# Designing an antibody Fv against putative regulatory protein HPQ03_16430

The target, HPQ03_16430: MEQNLLSIGFGSTVVADRVVAIVSPNSAPMKRLKDEAKKDKRLIDATHGRRTRAIIIMDSNHIVLSAIQAETVSQRYSTL

The starting Fv, numbered sequentially along each chain: VH: QITLKESGPTLVKPTQTLTLTCTFSGFLFINFVVSLSWIRQPPGKALEWLASIFASDKKFYNPSLKSRLTVTKDTSKNQVVLTMTNMDPVDTATYYCARFDFLGFEYWGQGTLVTVSS VL: DIQMTQSPSSLSTSVGDRVTITCRASQDGGIYFAWYQQKPGKAPKLLIYDASKLQSGVASRFSGSGSGTDFTFTISSLQPEDVATYFCQQANFFSSTFGQGTKLEIK

All structures here are predicted, and every binding outcome is computed from them rather than measured.

## 1. VH F32L and F54W

VH F32 rests against target S74, and VH F54 covers target strand residues V20 and A21. What happens when F32L and F54W arrive together?

Predicted affinity rises, and this design becomes the baseline. VH L32 forms a backbone-to-backbone hydrogen bond with target I22 and contacts I22, S74 and Y77, while VH W54 keeps the same partners. The added contacts may explain the gain, though neither mutation is tested alone.

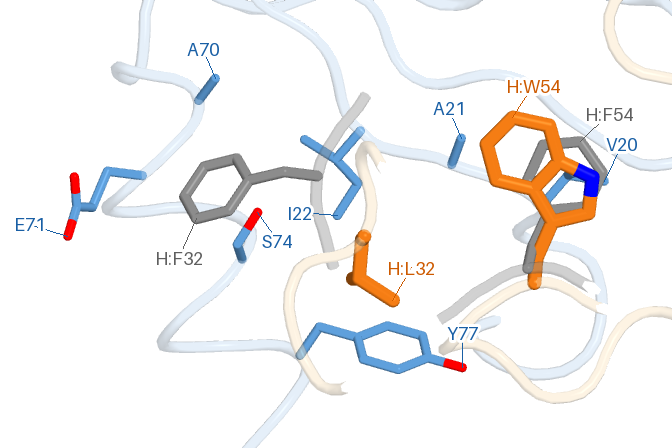
VH F32L and F54W near target V20, A21, I22, S74 and Y77, with old side chains gray, new ones orange and target residues blue. These views use one predicted model apiece and draw its polar contacts as dashes; the text goes by what most predictions agree on, which may be fewer bonds.

## 2. VH W54M and K58T

VH W54 covers target V20 and A21. VH K58 lies along target R18 to V20, hydrogen-bonds to the D17 backbone and forms a salt bridge with D59. How do W54M and K58T fare?

The calculation strongly disfavors them and finds no reliable binding arrangement. Losing the aromatic ring, the long charged side chain or both could be responsible.

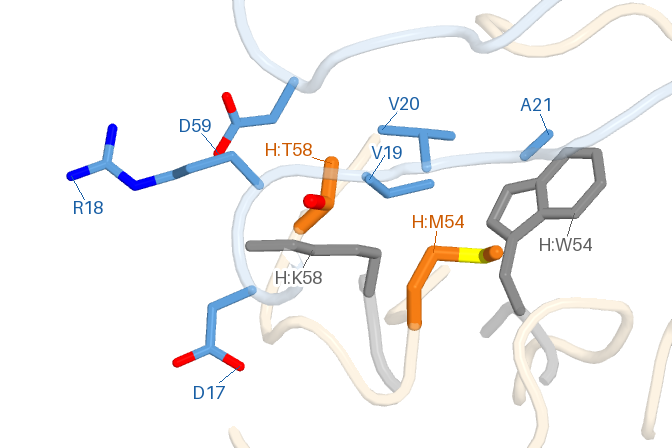
VH W54M and K58T with target D17 to A21 and D59.

## 3. VH W54I

What if VH W54, over target V20 and A21, changes alone through W54I?

Predicted affinity is about the same, so the baseline keeps tryptophan. Isoleucine reaches only V20, and VH S56 loses its hydrogen bonds to the target backbone. New contacts from the first VH loop may compensate.

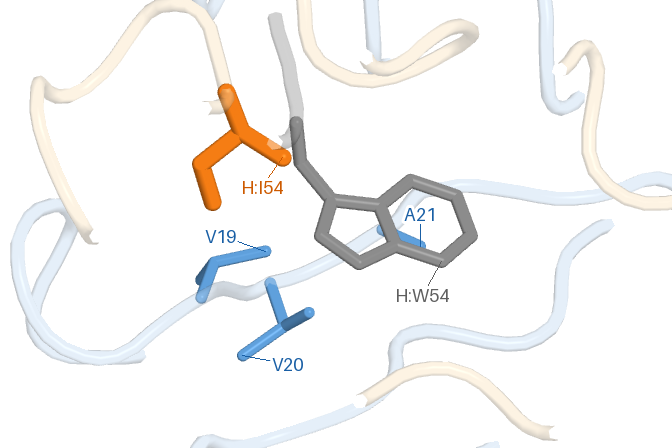
VH W54I beside target V19, V20 and A21.

## 4. VH L32A and F60V, VL I31M

VH L32 touches target I22, S74 and Y77, VH F60 meets target V20, and VL I31 meets target L33. What follows from VH L32A and F60V with VL I31M?

The modelled interaction gets far weaker, with no convincing placement of the Fv. Shrinking two hydrophobic side chains may leave gaps, but the VL mutation could also contribute.

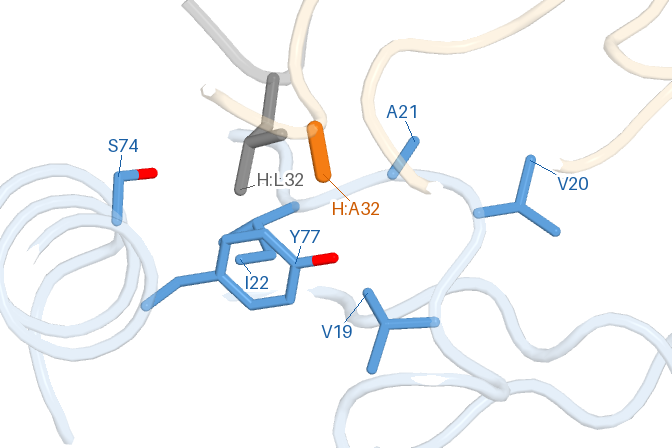
VH L32A near target I22, S74 and Y77.

## 5. VH F60W, VL K53D

VH F60 leans on target V20, while VL K53 only grazes target A28. Where do VH F60W and VL K53D take the design?

It is predicted to bind more weakly. VH W60 reaches target D59 as well as V20, but VH K58 loses packing against target V19 and D59, and VL F93 loses target A21. The larger ring may crowd its neighbors, although the charge reversal at VL 53, now out of steady contact, may also matter.

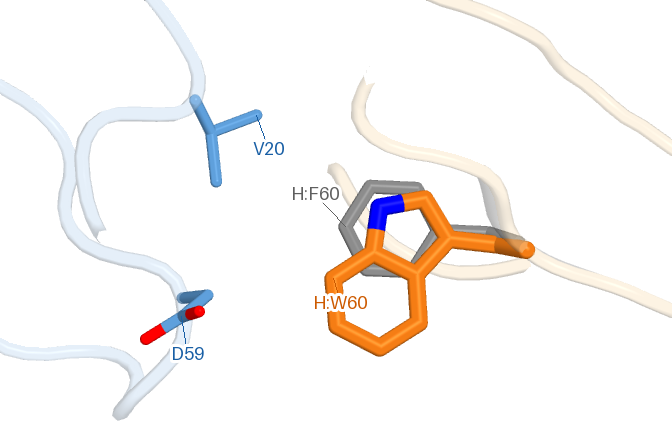
VH F60W beside target V20 and D59.

## 6. VH S56I

VH S56 sits against target V20 and hydrogen-bonds to the backbone of V19 and V20. What does S56I do?

Predicted affinity falls sharply, and the complex can no longer be modelled with confidence. Isoleucine adds bulk and lacks a hydroxyl, so it probably leaves the target backbone without a polar partner.

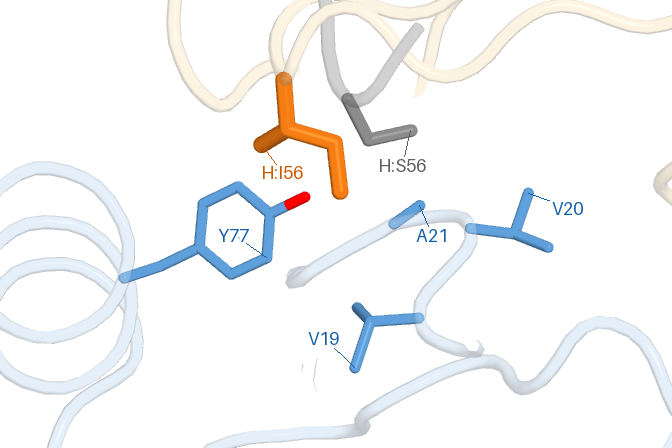
VH S56I with target V19, V20, A21 and Y77.

## 7. VH W54V and K58W, VL F94Q

VH W54 covers target V20 and A21, VH K58 pairs with target D59, and VL F94 contacts target I57 and N61. How does a design with VH W54V, VH K58W and VL F94Q compare?

It is heavily disfavored by the calculation and yields no dependable structure. Tryptophan cannot form the salt bridge, and the other mutations remove aromatic surface, so several causes are plausible.

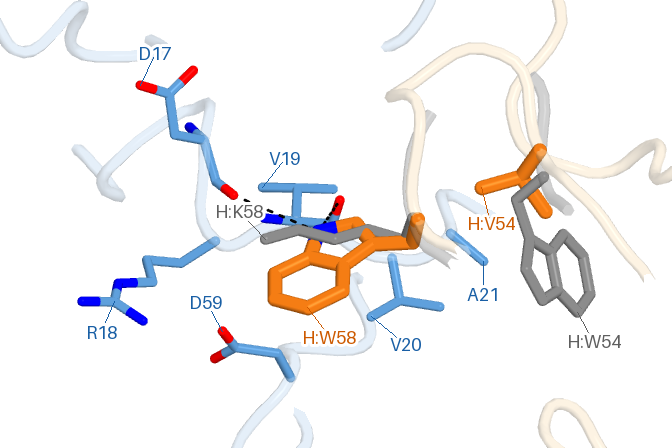
VH W54V and K58W with target D17 to A21 and D59.

## 8. VH V33M

VH V33 touches V23 on a target strand. Does the longer side chain of V33M make a difference?

The modelled interaction hardly changes, and the baseline stands. Methionine meets the same V23, apparently trading one hydrophobic contact for another. A new hydrogen bond between the VL G30 backbone and target R32 brings no evident gain.

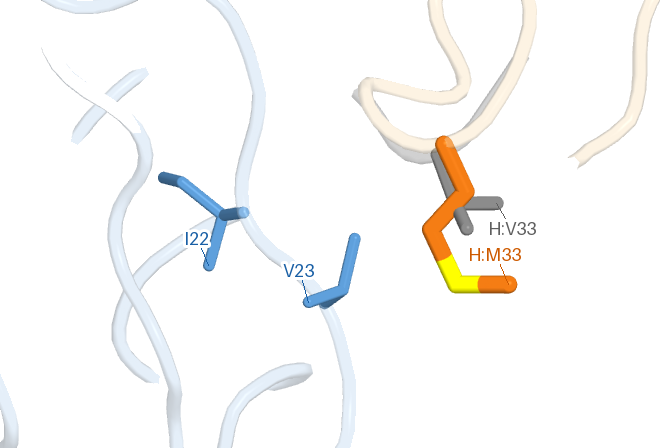
VH V33M beside target I22 and V23.

## 9. VL Y32F

VL Y32 has no lasting contact with the target. What comes of removing its hydroxyl through Y32F?

The design is predicted to bind more tightly and becomes the baseline. VL F32 settles against target helix residues P29 and M30, a nonpolar patch that probably suits a ring with no hydroxyl to bury.

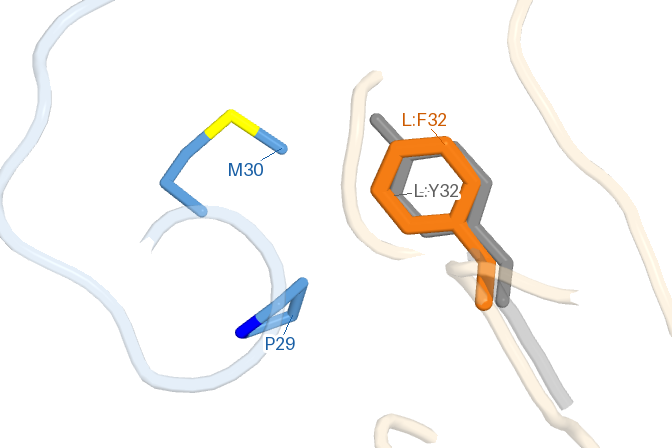
VL Y32F beside target P29 and M30.

## 10. VH F102L

In this baseline, VH F102 just brushes target S27. How does F102L fare?

The calculation favors it, and it is carried forward. VH L102 contacts target V23, suggesting that the smaller, branched side chain fits this hydrophobic spot more readily.

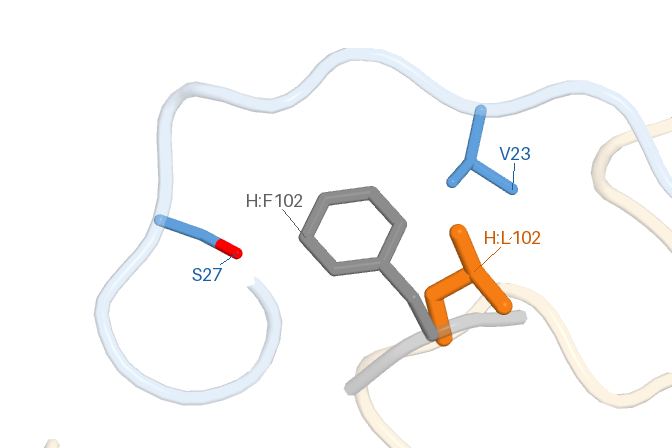
VH F102L near target V23 and S27.

## 11. VH V33A and S35A, VL Q55H

VH V33 touches target V23, whereas VH S35 and VL Q55 have no regular target partner. What results from VH V33A and S35A with VL Q55H?

The modelled interaction gets stronger, and all three join the baseline. VH A33 only skims target I22 and V23, and the other two remain out of steady contact. These contacts do not explain the gain.

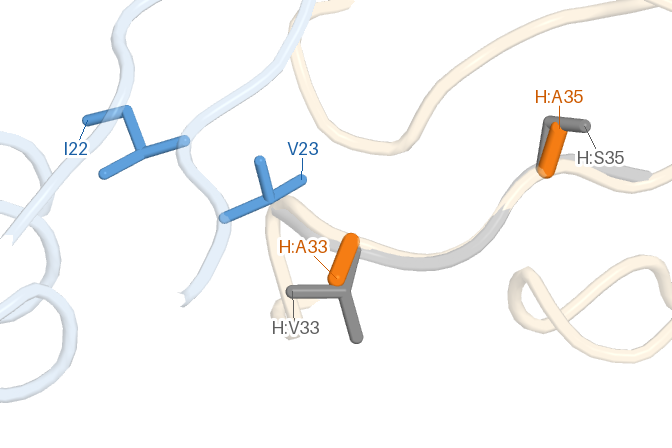
VH V33A and S35A with target I22 and V23.

## 12. VH L32I and S56P, VL F93M

VH L32 and S56 both hydrogen-bond to the target backbone, and VL F93 nestles among target A21, V23, M30 and I57. What happens with VH L32I, VH S56P and VL F93M?

Predicted affinity drops steeply. VH I32 disengages, VH P56 touches target V20 and Y77 without hydrogen bonding, and VL M93 retains only target I57. Any of these losses could contribute.

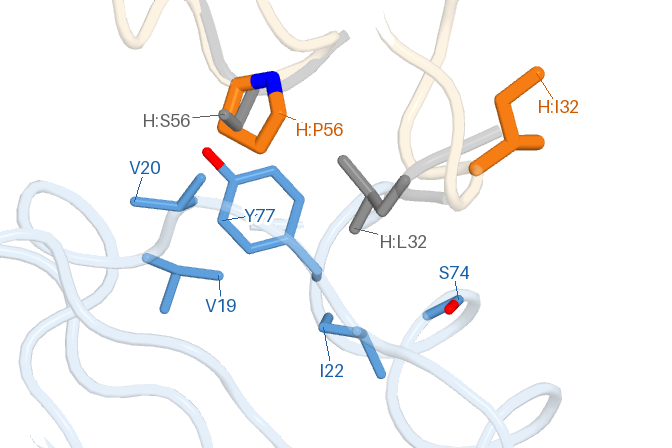
VH L32I and S56P with target V19, V20, I22, S74 and Y77.

## 13. VH S56T

VH S56 hydrogen-bonds to the backbone of target V19 and V20. What does the extra methyl of S56T change?

Predicted affinity holds level, and serine stays. Threonine preserves those bonds and adds one involving target Y77, while VL D50 loses its salt bridge to target R32. Set beside S56I, this suggests that the hydroxyl is what matters here.

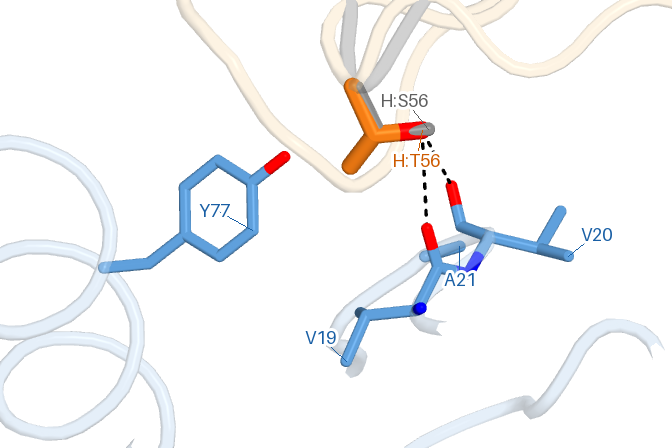
VH S56T with target V19, V20, A21 and Y77.

## 14. VH L103Y, VL H55Q and A91G

VH L103, VL H55 and VL A91 all lack a consistent target contact. Do VH L103Y, VL H55Q and VL A91G shift the prediction?

The calculation has no clear preference, so none is kept. The replacements also stay off the target, which probably explains the indifference.

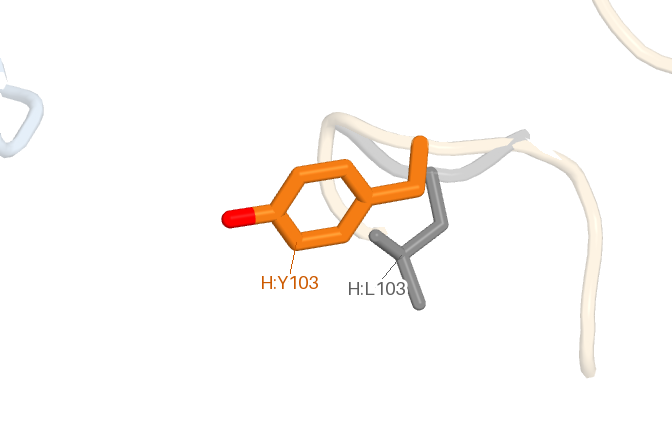
VH L103Y, with no target residue close enough to draw.

## 15. VH L32V and F60I, VL F93I

VH L32 contacts target I22, S74 and Y77, VH F60 meets target V20, and VL F93 spans target A21, V23, M30 and I57. How do VH L32V, VH F60I and VL F93I compare?

This design is predicted to bind far more weakly. VH V32 keeps the backbone bond but loses target S74, VH I60 loses its contact, and VL I93 reaches only target I57. Hydrophobicity alone seems insufficient without suitable size and shape.

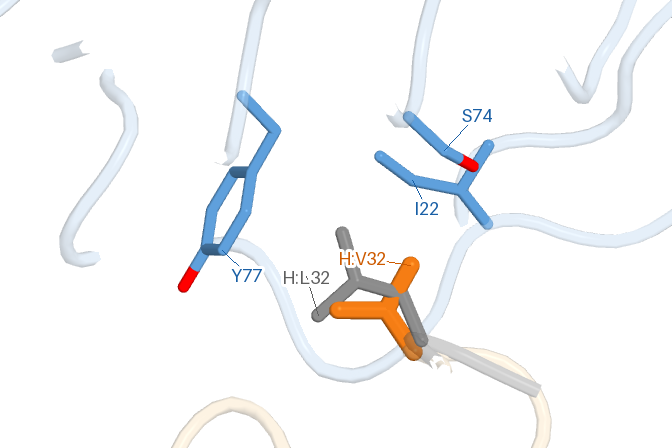
VH L32V beside target I22, S74 and Y77.

## 16. VH L32D and A33T, VL D50S

VH L32 bonds to the target I22 backbone, VH A33 skims target I22 and V23, and VL D50 touches target P29 and pairs with R32. What follows from VH L32D and A33T with VL D50S?

The modelled interaction becomes much weaker. VH D32 touches target A21 and I22 without the backbone bond, VH T33 meets target V23, and VL S50 only grazes target P29. A charge in nonpolar surroundings and the missing salt bridge are both plausible costs.

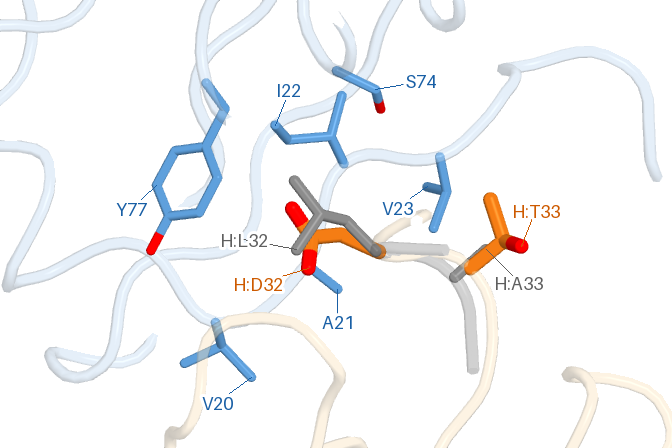
VH L32D and A33T with target V20 to V23, S74 and Y77.

## 17. VH L28S

VH L28 makes no persistent target contact. Does the small, polar side chain of L28S matter?

Predicted affinity is essentially unchanged, and leucine stays. Serine finds no partner either, so this position appears to contribute little.

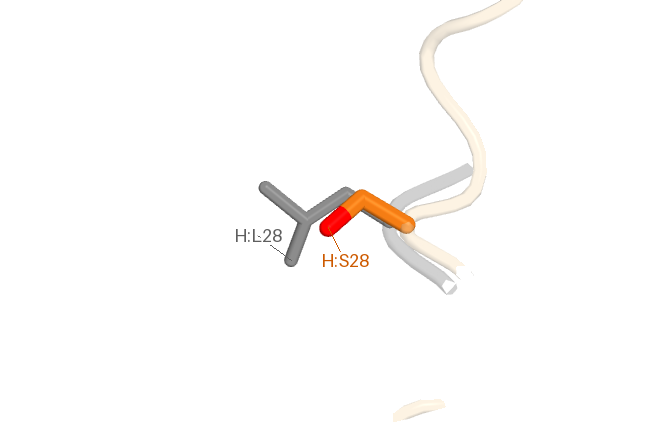
VH L28S, with no target residue near enough to show.

## 18. VH A35S

VH A35 has no steady target partner. What happens when A35S restores the starting residue?

The design is predicted to bind about as tightly, and alanine stays. Serine also remains off the target. Together with design 14, which reverses VL Q55H among other mutations, this points tentatively to VH V33A as the source of the gain in design 11.

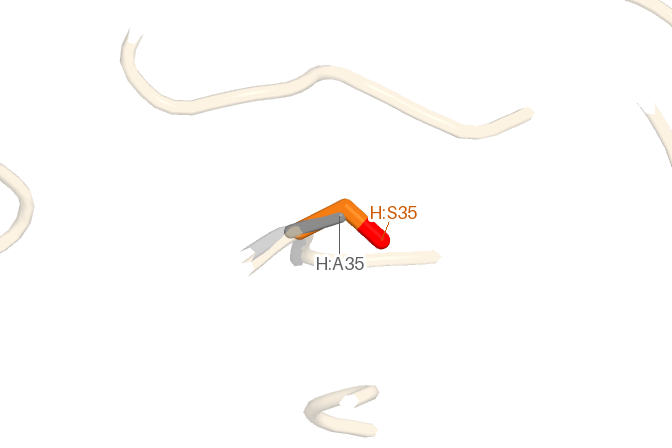
VH A35S, with no target residue within drawing range.

## What the predictions favor

The best overall is design 11, carrying VH F32L, V33A, S35A, F54W and F102L with VL Y32F and Q55H. It is predicted to bind far more tightly than the start, through a confidently modelled interface.

Its sequence: VH: QITLKESGPTLVKPTQTLTLTCTFSGFLFINLAVALSWIRQPPGKALEWLASIWASDKKFYNPSLKSRLTVTKDTSKNQVVLTMTNMDPVDTATYYCARFDLLGFEYWGQGTLVTVSS VL: DIQMTQSPSSLSTSVGDRVTITCRASQDGGIFFAWYQQKPGKAPKLLIYDASKLHSGVASRFSGSGSGTDFTFTISSLQPEDVATYFCQQANFFSSTFGQGTKLEIK

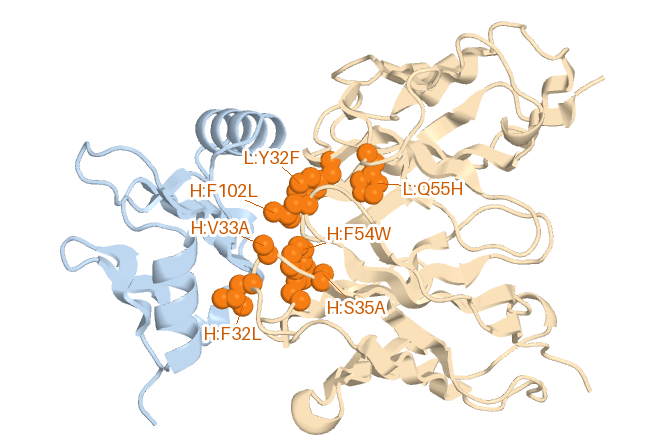
The final complex, with the target pale blue, the binder pale orange and side chains that differ from the start as orange spheres.

The predictions favor a binder that covers target strand V20 to V23 with hydrophobic side chains while hydrogen-bonding to its backbone. That means leucine at VH 32 and 102, serine or threonine at VH 56, and tryptophan or isoleucine at VH 54. Alanine suffices at VH 33. Against target helix residues P29 and M30, VL 32 does better with phenylalanine than tyrosine.

The favored designs also keep phenylalanines at VH 60, VL 93 and VL 94, VL I31 against target L33, and salt bridges from VH K58 to target D59 and VL D50 to target R32. These positions change only in combinations, so their individual importance is less certain.

The calculation disfavors replacing the VH 56 hydroxyl with hydrophobic bulk. It also disfavors combinations that shorten or charge VH L32, resize VH F60, remove the VL F93 ring, or replace VH K58 or VL D50.